The target was a dihydrofolate reductase family protein from Rhodobacterales.

Target sequence: MPTGHIMMAMTLDGFVARPNHSLDWLFKQPTTAEEHGFSEFMDSIDVLVMGSGSLKTVMGFDEWPYQKPVIVLSRSMTKADLPDVLHDKVEFSTATPEGLWEELGERGINRVYVDGGAIIRSFLKAGFVQDMKIGMIPILIGAGIRIFGDNERDIDLELVSSKAMKSGSVELIYKVKTQ

Starting binder sequence: MKKSFREILEKVAEIAIEGLDPEERIKIAELMEKAFSENEYSFAPVFAFMEQVKKEVKRLRKKR

Predicted starting complex, target first:
């Protein structure tokens, strides 16, 4: 069965976005000049899973940025919504997290990068996330959207590594403990 | 209407090559807000864009 992997940033007070979904708190940090390890992270995964909003954002890029296959979880989008050049890079799925995991396991796919707010929350609830790379940003924003706020039970984590950056951010890698 | 990602990439790279004092960080944040206004807090697009910014900064520095 596949394993789910997350890379994201978070405010010190535990938010991943403002209530209006803005990431302005991240964009204003000097961390834009620091190495975040994204290329290494992408090298470590087999497939990227995202929502339609993330797809629409990167379709605006001058060049397609991903070196790995992309699966978009959407009830409405299909390949007809893509330019031809992306047809071999992107596939669409209406599967549940459990259905997708079973399908990917049968295809021999091992490591899945899960991105996008609703997608991350869904796969966390399903218990498919094995580890997470969190950029903890030295800012308090007081209100916002939490990824971890809906847990009915405690989820124990094991610290894999921590690295303080010159900007004051901290890179944290946690593994989710098995029950 | 959104500016093209290419135009924003080039502007962010130009600001970043000069340094990242507080005023420059605010200018970068304003440009990124425009670029990612509909992104629904996905992080992969942001990280991917910043990799492209770093590549452009290296290209501009080689021109010096």
């Amino acid at each position: 069965m596949p394993t789910g992997h997350i890379m994201m940033a978070m405010t010190l007070d535990g938010f991943v976005a403002r209530p209006n979904h803005s990431l302005d708190w991240l964009f204003k940090q000097p961390t834009t000049a620091e190495e975040h390890g994204f290329s290494e992270f992408m090298d470590s995964i087999d497939v990227l899973v995202m929502g339609s909003g993330s797809l629409k954002t990167v379709m605006g890029f001058d060049e397609w940025p991903y070196q790995k296959p992309v699966i978009v979880l959407s009830r409405s989008m299909t390949k007809a919504d893509l330019p031809d050049v992306l047809h071999d890079k992107v596939e669409f799925s209406t599967a549940t997290p459990e259905g997708l995991w079973e399908e990917l396991g049968e295809r021999g796919i091992n490591r899945v990068y899960v991105d996008g707010g609703a997608i991350i929350r869904s796969f966390l609830k399903a218990g498919f996330v094995q580890d997470m790379k969190i950029g903890m940003i030295p800012i308090l924003i007081g209100a916002g959207i939490r990824i971890f706020g809906d847990n009915e039970r405690d989820i124990d984590l094991e610290l894999v590594s921590s690295k303080a950056m010159k900007s004051g951010s901290v890179e944290l890698i946690y593994k989710v403990k098995t029950q | 209407m959104k500016k093209s990602f290419r135009e924003i990439l080039e502007k962010v790279a130009e600001i970043a090559i000069e340094g990242l004092d507080p005023e420059e960080r605010i200018k970068i944040a304003e440009l990124m807000e425009k670029a990612f206004s509909e992104n629904e807090y996905s992080f992969a697009p942001v990280f991917a864009f910043m990799e492209q910014v770093k590549k452009e900064v290296k290209r501009l520095r080689k021109k010096r």

All structures and binding effects described here were predicted by computation, and none was measured in an experiment.

The first step made two swaps in the binder, R6K and N39K. Arg6 had rested against the target's Asp62, while Asn39, in a loop, had hydrogen-bonded to the target's Thr57. The modelled interaction became weaker, and the starting design remained the running best. Lys6 still met Asp62, but Lys39 left Thr57 for a backbone hydrogen bond with the target's His21. Losing the short polar link to Thr57 may have been the cost.

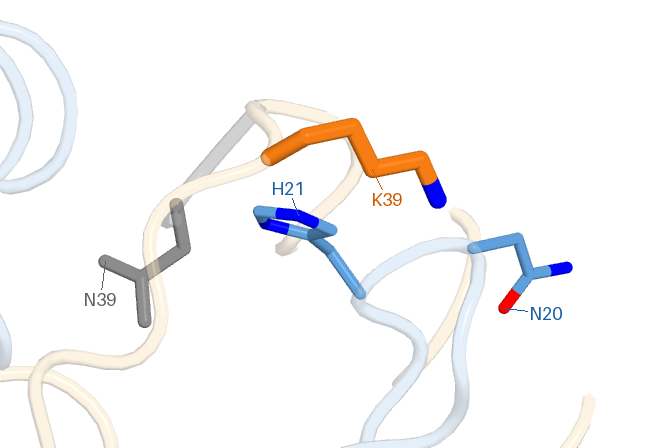
N39K near the target's Asn20 and His21, with the old side chain in gray, the new one in orange and target residues in blue. In every panel, a dashed line is a polar contact in that particular model; a bond that most other predictions lack is treated as absent in the text.

The second step combined F5Y with N39R. Phe5, on the binder's first helix, had lain against the target's Gly60 and Phe61, and Asn39 was again the partner of Thr57. This time the modelled interaction was much weaker. The variant could not be placed reliably, so its contacts were unknown, although a long, positive side chain at position 39 had now featured in two losses.

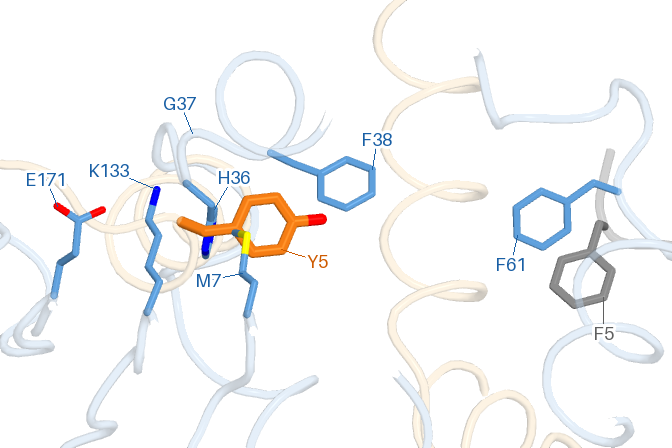
F5Y laid onto the earlier pose, with target residues including Phe38 and Phe61.

Next came I28M, F36P and A48G. Ile28 had only grazed the target's Phe27, whereas Phe36 had nestled among the target's Phe27, Thr57 and Phe61, and Ala48 had met its Phe38 and Pro65. The modelled interaction weakened sharply, and no dependable pose emerged. Proline and glycine both tend to destabilize helices, so these swaps may have disturbed the second and third helices as well as removing nonpolar surface.

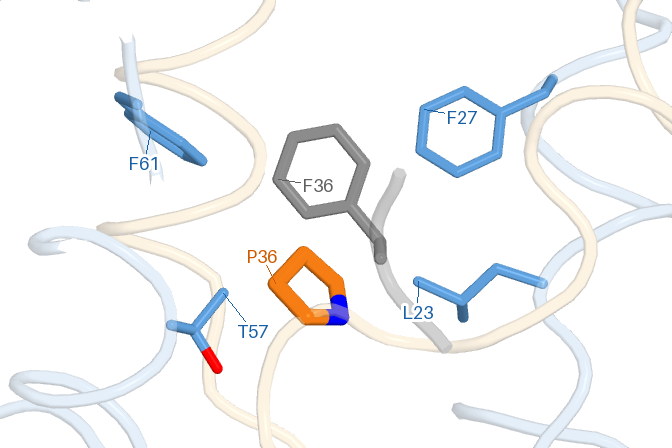
F36P among the target's Leu23, Phe27, Thr57 and Phe61.

The fourth step introduced M32L, E33R and P45I. Met32 and Glu33 had both touched the target's Phe27, with Glu33 also hydrogen-bonding to its Ser22 and lying near its like-charged Asp24. Pro45 had sat against the target's Ser54 and Val58. A much weaker modelled interaction resulted. Leu32 kept Phe27 and Ile45 added Thr57, but Arg33 shifted toward the target's Asn20 and His21 and lost the Ser22 bond. The binder's Phe36 also parted from Phe27, suggesting that the second helix sat less well.

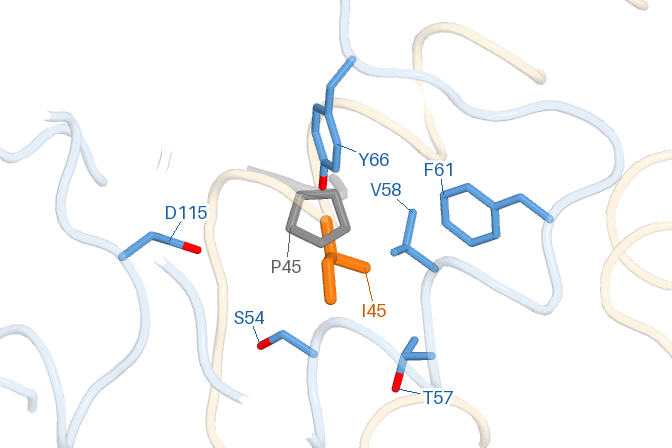
P45I beside the target's Ser54, Thr57 and Val58.

L20V, I28L and F43Y followed. Leu20 had touched the target's Ala33, and Ile28 had skimmed its Phe27. Phe43, on the third helix, had occupied a nonpolar pocket formed by the target's Met8, Ala9, Val16, Leu23 and Leu26, with a backbone hydrogen bond to its Asp115. The modelled interaction was far weaker. Without a trustworthy pose, the loss could not be traced to any one swap.

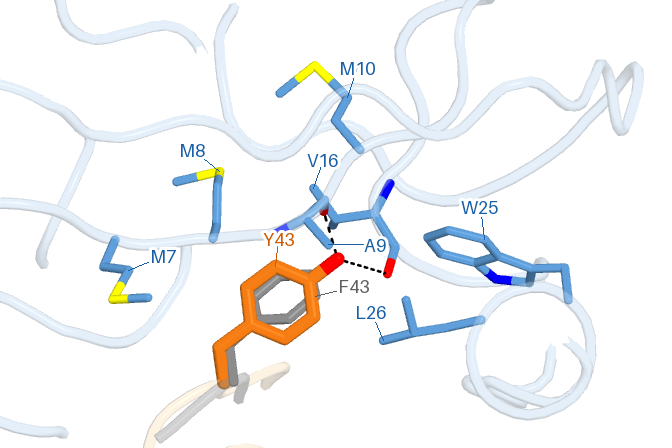
F43Y with the target's Met8, Ala9, Val16 and Leu26.

The sixth step paired E40T with A44L. Glu40 had made only glancing contact with the target's His21 and Gly117, while Ala44 had fitted against its Tyr66, Tyr113 and Asp115, bonding to the last through the backbone. Again the modelled interaction grew much weaker, and the binder's placement was uncertain. Leucine may have been too bulky for the space around alanine's methyl group.

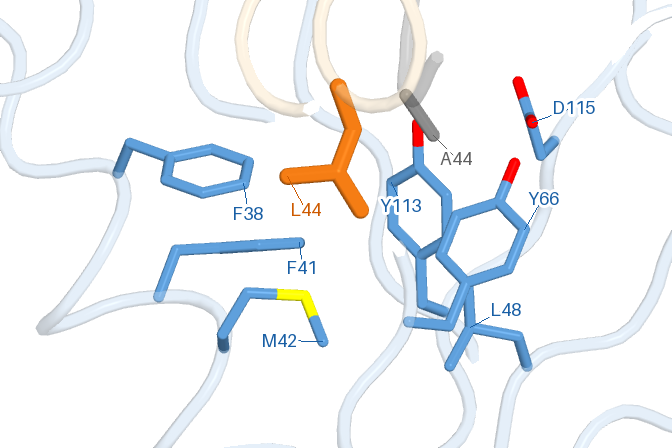
A44L near the target's Tyr66, Tyr113 and Asp115.

In the seventh step, F43Y was accompanied by I28V and E38H. Phe43 was the pocket residue, while Ile28 had brushed the target's Phe27 and Glu38 its Gly53 and Thr57. The modelled interaction came out weaker. Val28 made no lasting contact, and His38 stayed peripheral. Tyr43 hydrogen-bonded to the backbone of the target's Ala9 and Val16 but no longer packed against Val16 or Leu23. The pocket thus offered polar partners, though reaching them with a large ring may have compromised the fit.

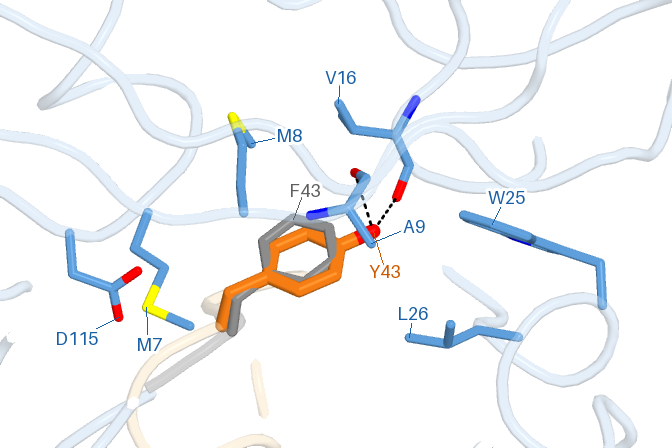
F43Y with the target's Ala9, Val16, Leu26 and Asp115.

The eighth step brought together F5Y, F47L and F49E. Phe5 and Phe49 had both leaned on the target's Phe61, and Phe47 on its Met7, Met8 and Phe38. The modelled interaction became far weaker, with no reliable pose to inspect. Removing two aromatic rings and putting a charge beside Phe61 plausibly undermined the nonpolar packing.

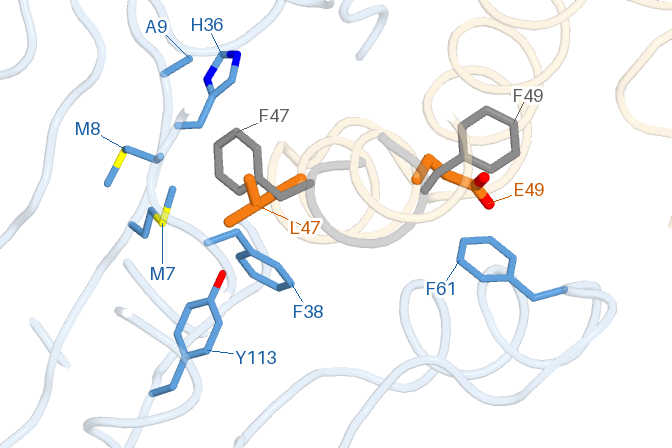
F47L and F49E laid onto the earlier pose, with the target's Met7, Met8, Phe38 and Phe61.

Y41F and A44I made up the ninth step. Tyr41, in the loop before the third helix, had spread across the target's Val16, Ala17, His21, Leu23, Gly117 and Ile145, and Ala44 had adjoined its Tyr66, Tyr113 and Asp115. The modelled interaction was greatly weakened, and the pose was unresolved. A second loss involving a larger residue at position 44 pointed to crowding, though Y41F might have contributed.

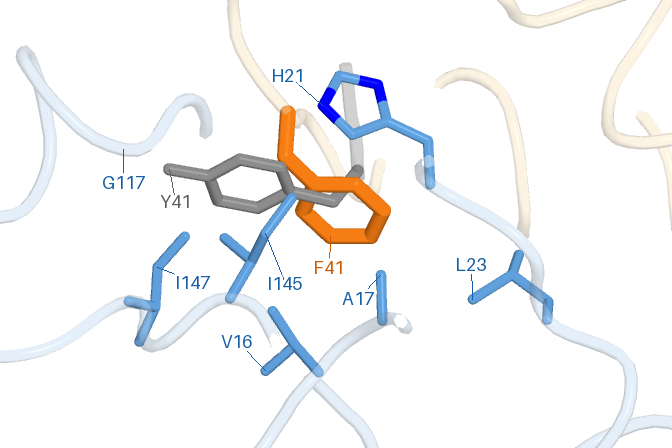
Y41F with the target's Val16, His21, Leu23 and Ile145.

The tenth step tested F36A, E51R and Q52L. Phe36 had bridged the target's Phe27 and Phe61, Glu51 had touched its Phe38 close to the like-charged Glu35, and Gln52 had grazed its Phe61, Glu63 and Pro65. The outcome was a much weaker modelled interaction. No pose was credible, but since alanine suits helices, this second loss involving position 36 hinted that the ring itself mattered.

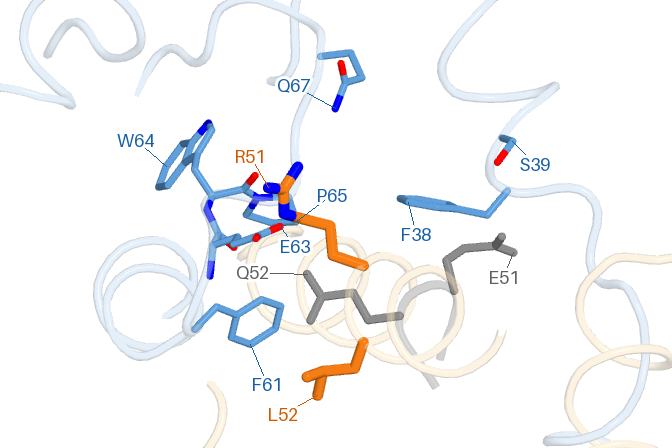
E51R and Q52L laid onto the earlier pose, with the target's Phe38, Phe61, Glu63 and Pro65.

F43Q and K54D were tried next. Phe43 had filled the pocket at the target's Met8 and Ala9, and Lys54 had formed a salt bridge with its Glu35 and a hydrogen bond to the backbone of its Glu34. The modelled interaction got stronger, and this variant became the running best. Gln43 bonded to the same Ala9 and Val16 backbone as tyrosine had, perhaps more comfortably because it was slimmer and more flexible. Asp54 gave up the salt bridge but touched the target's Thr32 and bonded to the backbone of its Ala33 and Glu34. The binder's Glu51 also no longer lay close to Glu35. Either swap could have driven the gain.

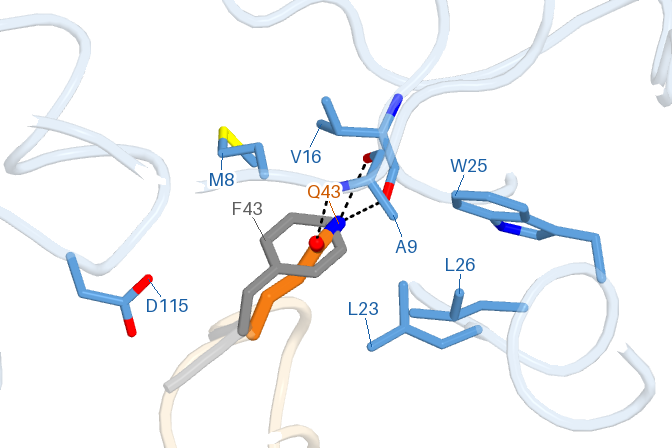
F43Q with the target's Met8, Ala9 and Val16.

The twelfth step added K2Q, E33N and S42A to this design. Lys2 had made no persistent contact, Glu33 had engaged the target's Ser22 and Phe27, and Ser42 had lightly touched its Leu23, Ser54, Asp115 and Gly116. The modelled interaction was essentially unchanged, so the running best was kept. Gln2 and Ala42 contributed little contact, while Asn33 preserved both partners and also met the target's Asp24. Position 33 seemed to need no negative charge to hold Ser22.

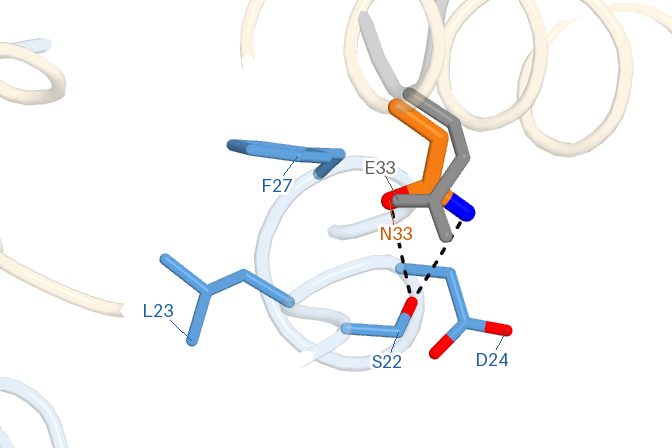
E33N beside the target's Ser22, Asp24 and Phe27.

Y41G, A44G and E51A then shortened three side chains. In the running best, Tyr41 had covered the target's Val16, Ala17, His21, Gly117 and Ile145 and hydrogen-bonded to its Arg121. Ala44 had met the target's Tyr113 and Asp115, and Glu51 its Phe38. The modelled interaction strengthened, and all three swaps were carried forward. Gly41 made a backbone-to-backbone hydrogen bond with His21, Gly44 retained the backbone bond to Asp115, and Ala51 still touched Phe38. The binder's Ser42 gained a bond to the target's Ser54, while Gln43 reached its Leu23 and Pro45 its Thr57. Less bulk may have let this segment settle more closely, although no swap was tested alone.

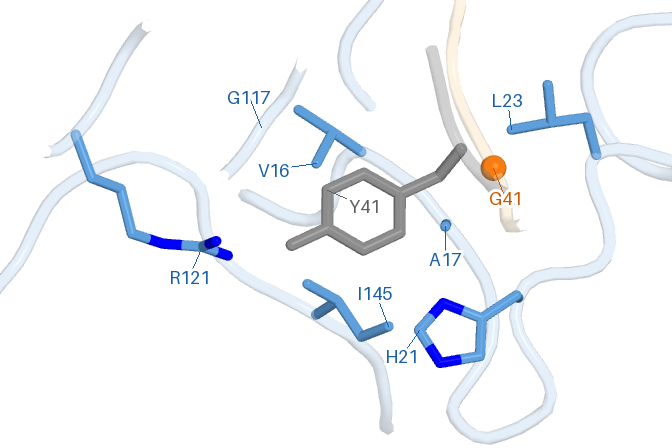
Y41G with the target's Val16, His21, Arg121 and Ile145.

The fourteenth step applied I15K and E40D. Ile15, on the first helix, had no regular partner on the target, and Glu40 had just brushed the target's His21. The modelled interaction turned weaker. Lys15 remained unengaged, while Asp40 gained a backbone bond to His21 and contact with the target's Gly53. These contacts did not explain the loss, which might have arisen from lysine disturbing the binder's own packing.

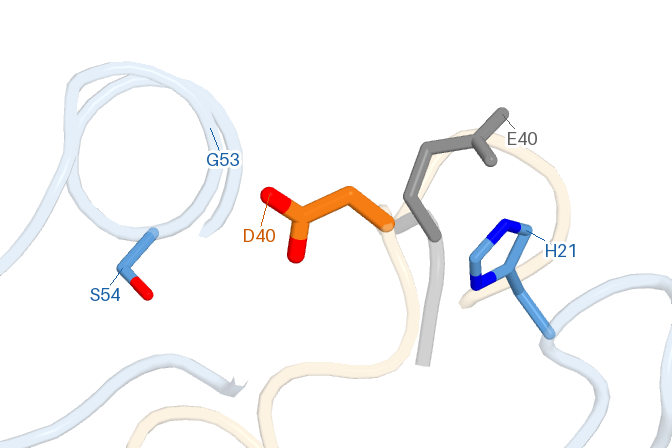
E40D near the target's His21, Gly53 and Ser54.

The fifteenth step combined F47H, D54H and K58Y. Phe47 had lain against the target's Met7, Ala9, His36 and Phe38, Asp54 had bonded to the backbone of its Ala33 and Glu34, and Lys58 had formed a salt bridge with Glu34. A weaker modelled interaction followed. His54 preserved the backbone bonds, but His47 touched only Phe38, and Tyr58 made no sustained contact. Reduced nonpolar packing and the lost salt bridge were both likely contributors.

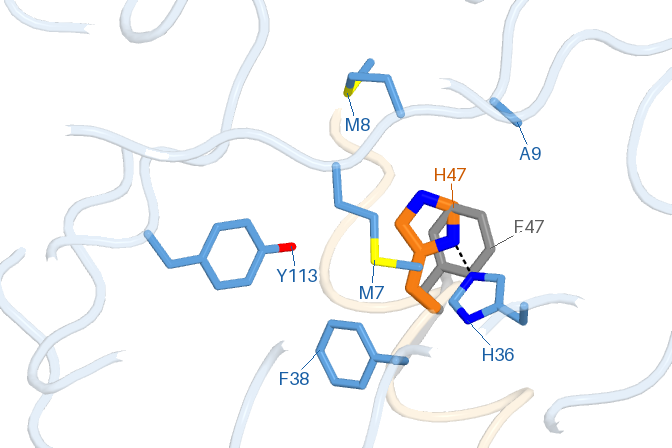
F47H with the target's Met7, Ala9, His36 and Phe38.

The best design overall came from the thirteenth step and carried Y41G, F43Q, A44G, E51A and K54D. Its pose was predicted with confidence, and its modelled interaction was much stronger than that of the starting design.

Final binder sequence: MKKSFREILEKVAEIAIEGLDPEERIKIAELMEKAFSENEGSQGPVFAFMAQVDKEVKRLRKKR

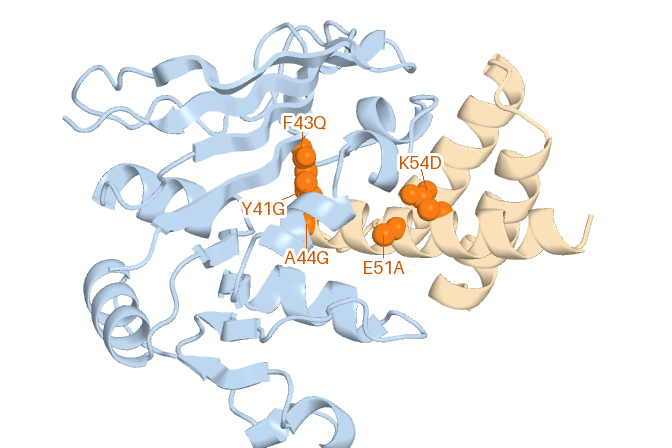
The final complex, with the target in pale blue, the binder in pale orange and the side chains changed from the start as orange spheres.

Because the swaps came in groups, the preferences at single positions remained inferences. The predictions favored a binder with phenylalanine at positions 5, 36 and 49 around the target's Phe61, and at 47 between its Met7 and Phe38. Within that aromatic frame they favored compact residues: glycine at 41 and 44 for backbone bonds to the target's His21 and Asp115, glutamine at 43 to reach the backbone of its Ala9 and Val16, and alanine at 48 and 51 against its Phe38. At the edges, the favored design had a bond to the target's Ser22 from glutamate or asparagine at 33, Asn39 on the target's Thr57, and Asp54 and Lys58 at the target's Glu34. The changes to avoid, on these predictions, were bulk at 44, tyrosine at 43, long positive side chains at 33 or 39, proline at 36, and replacement of the four framing phenylalanines.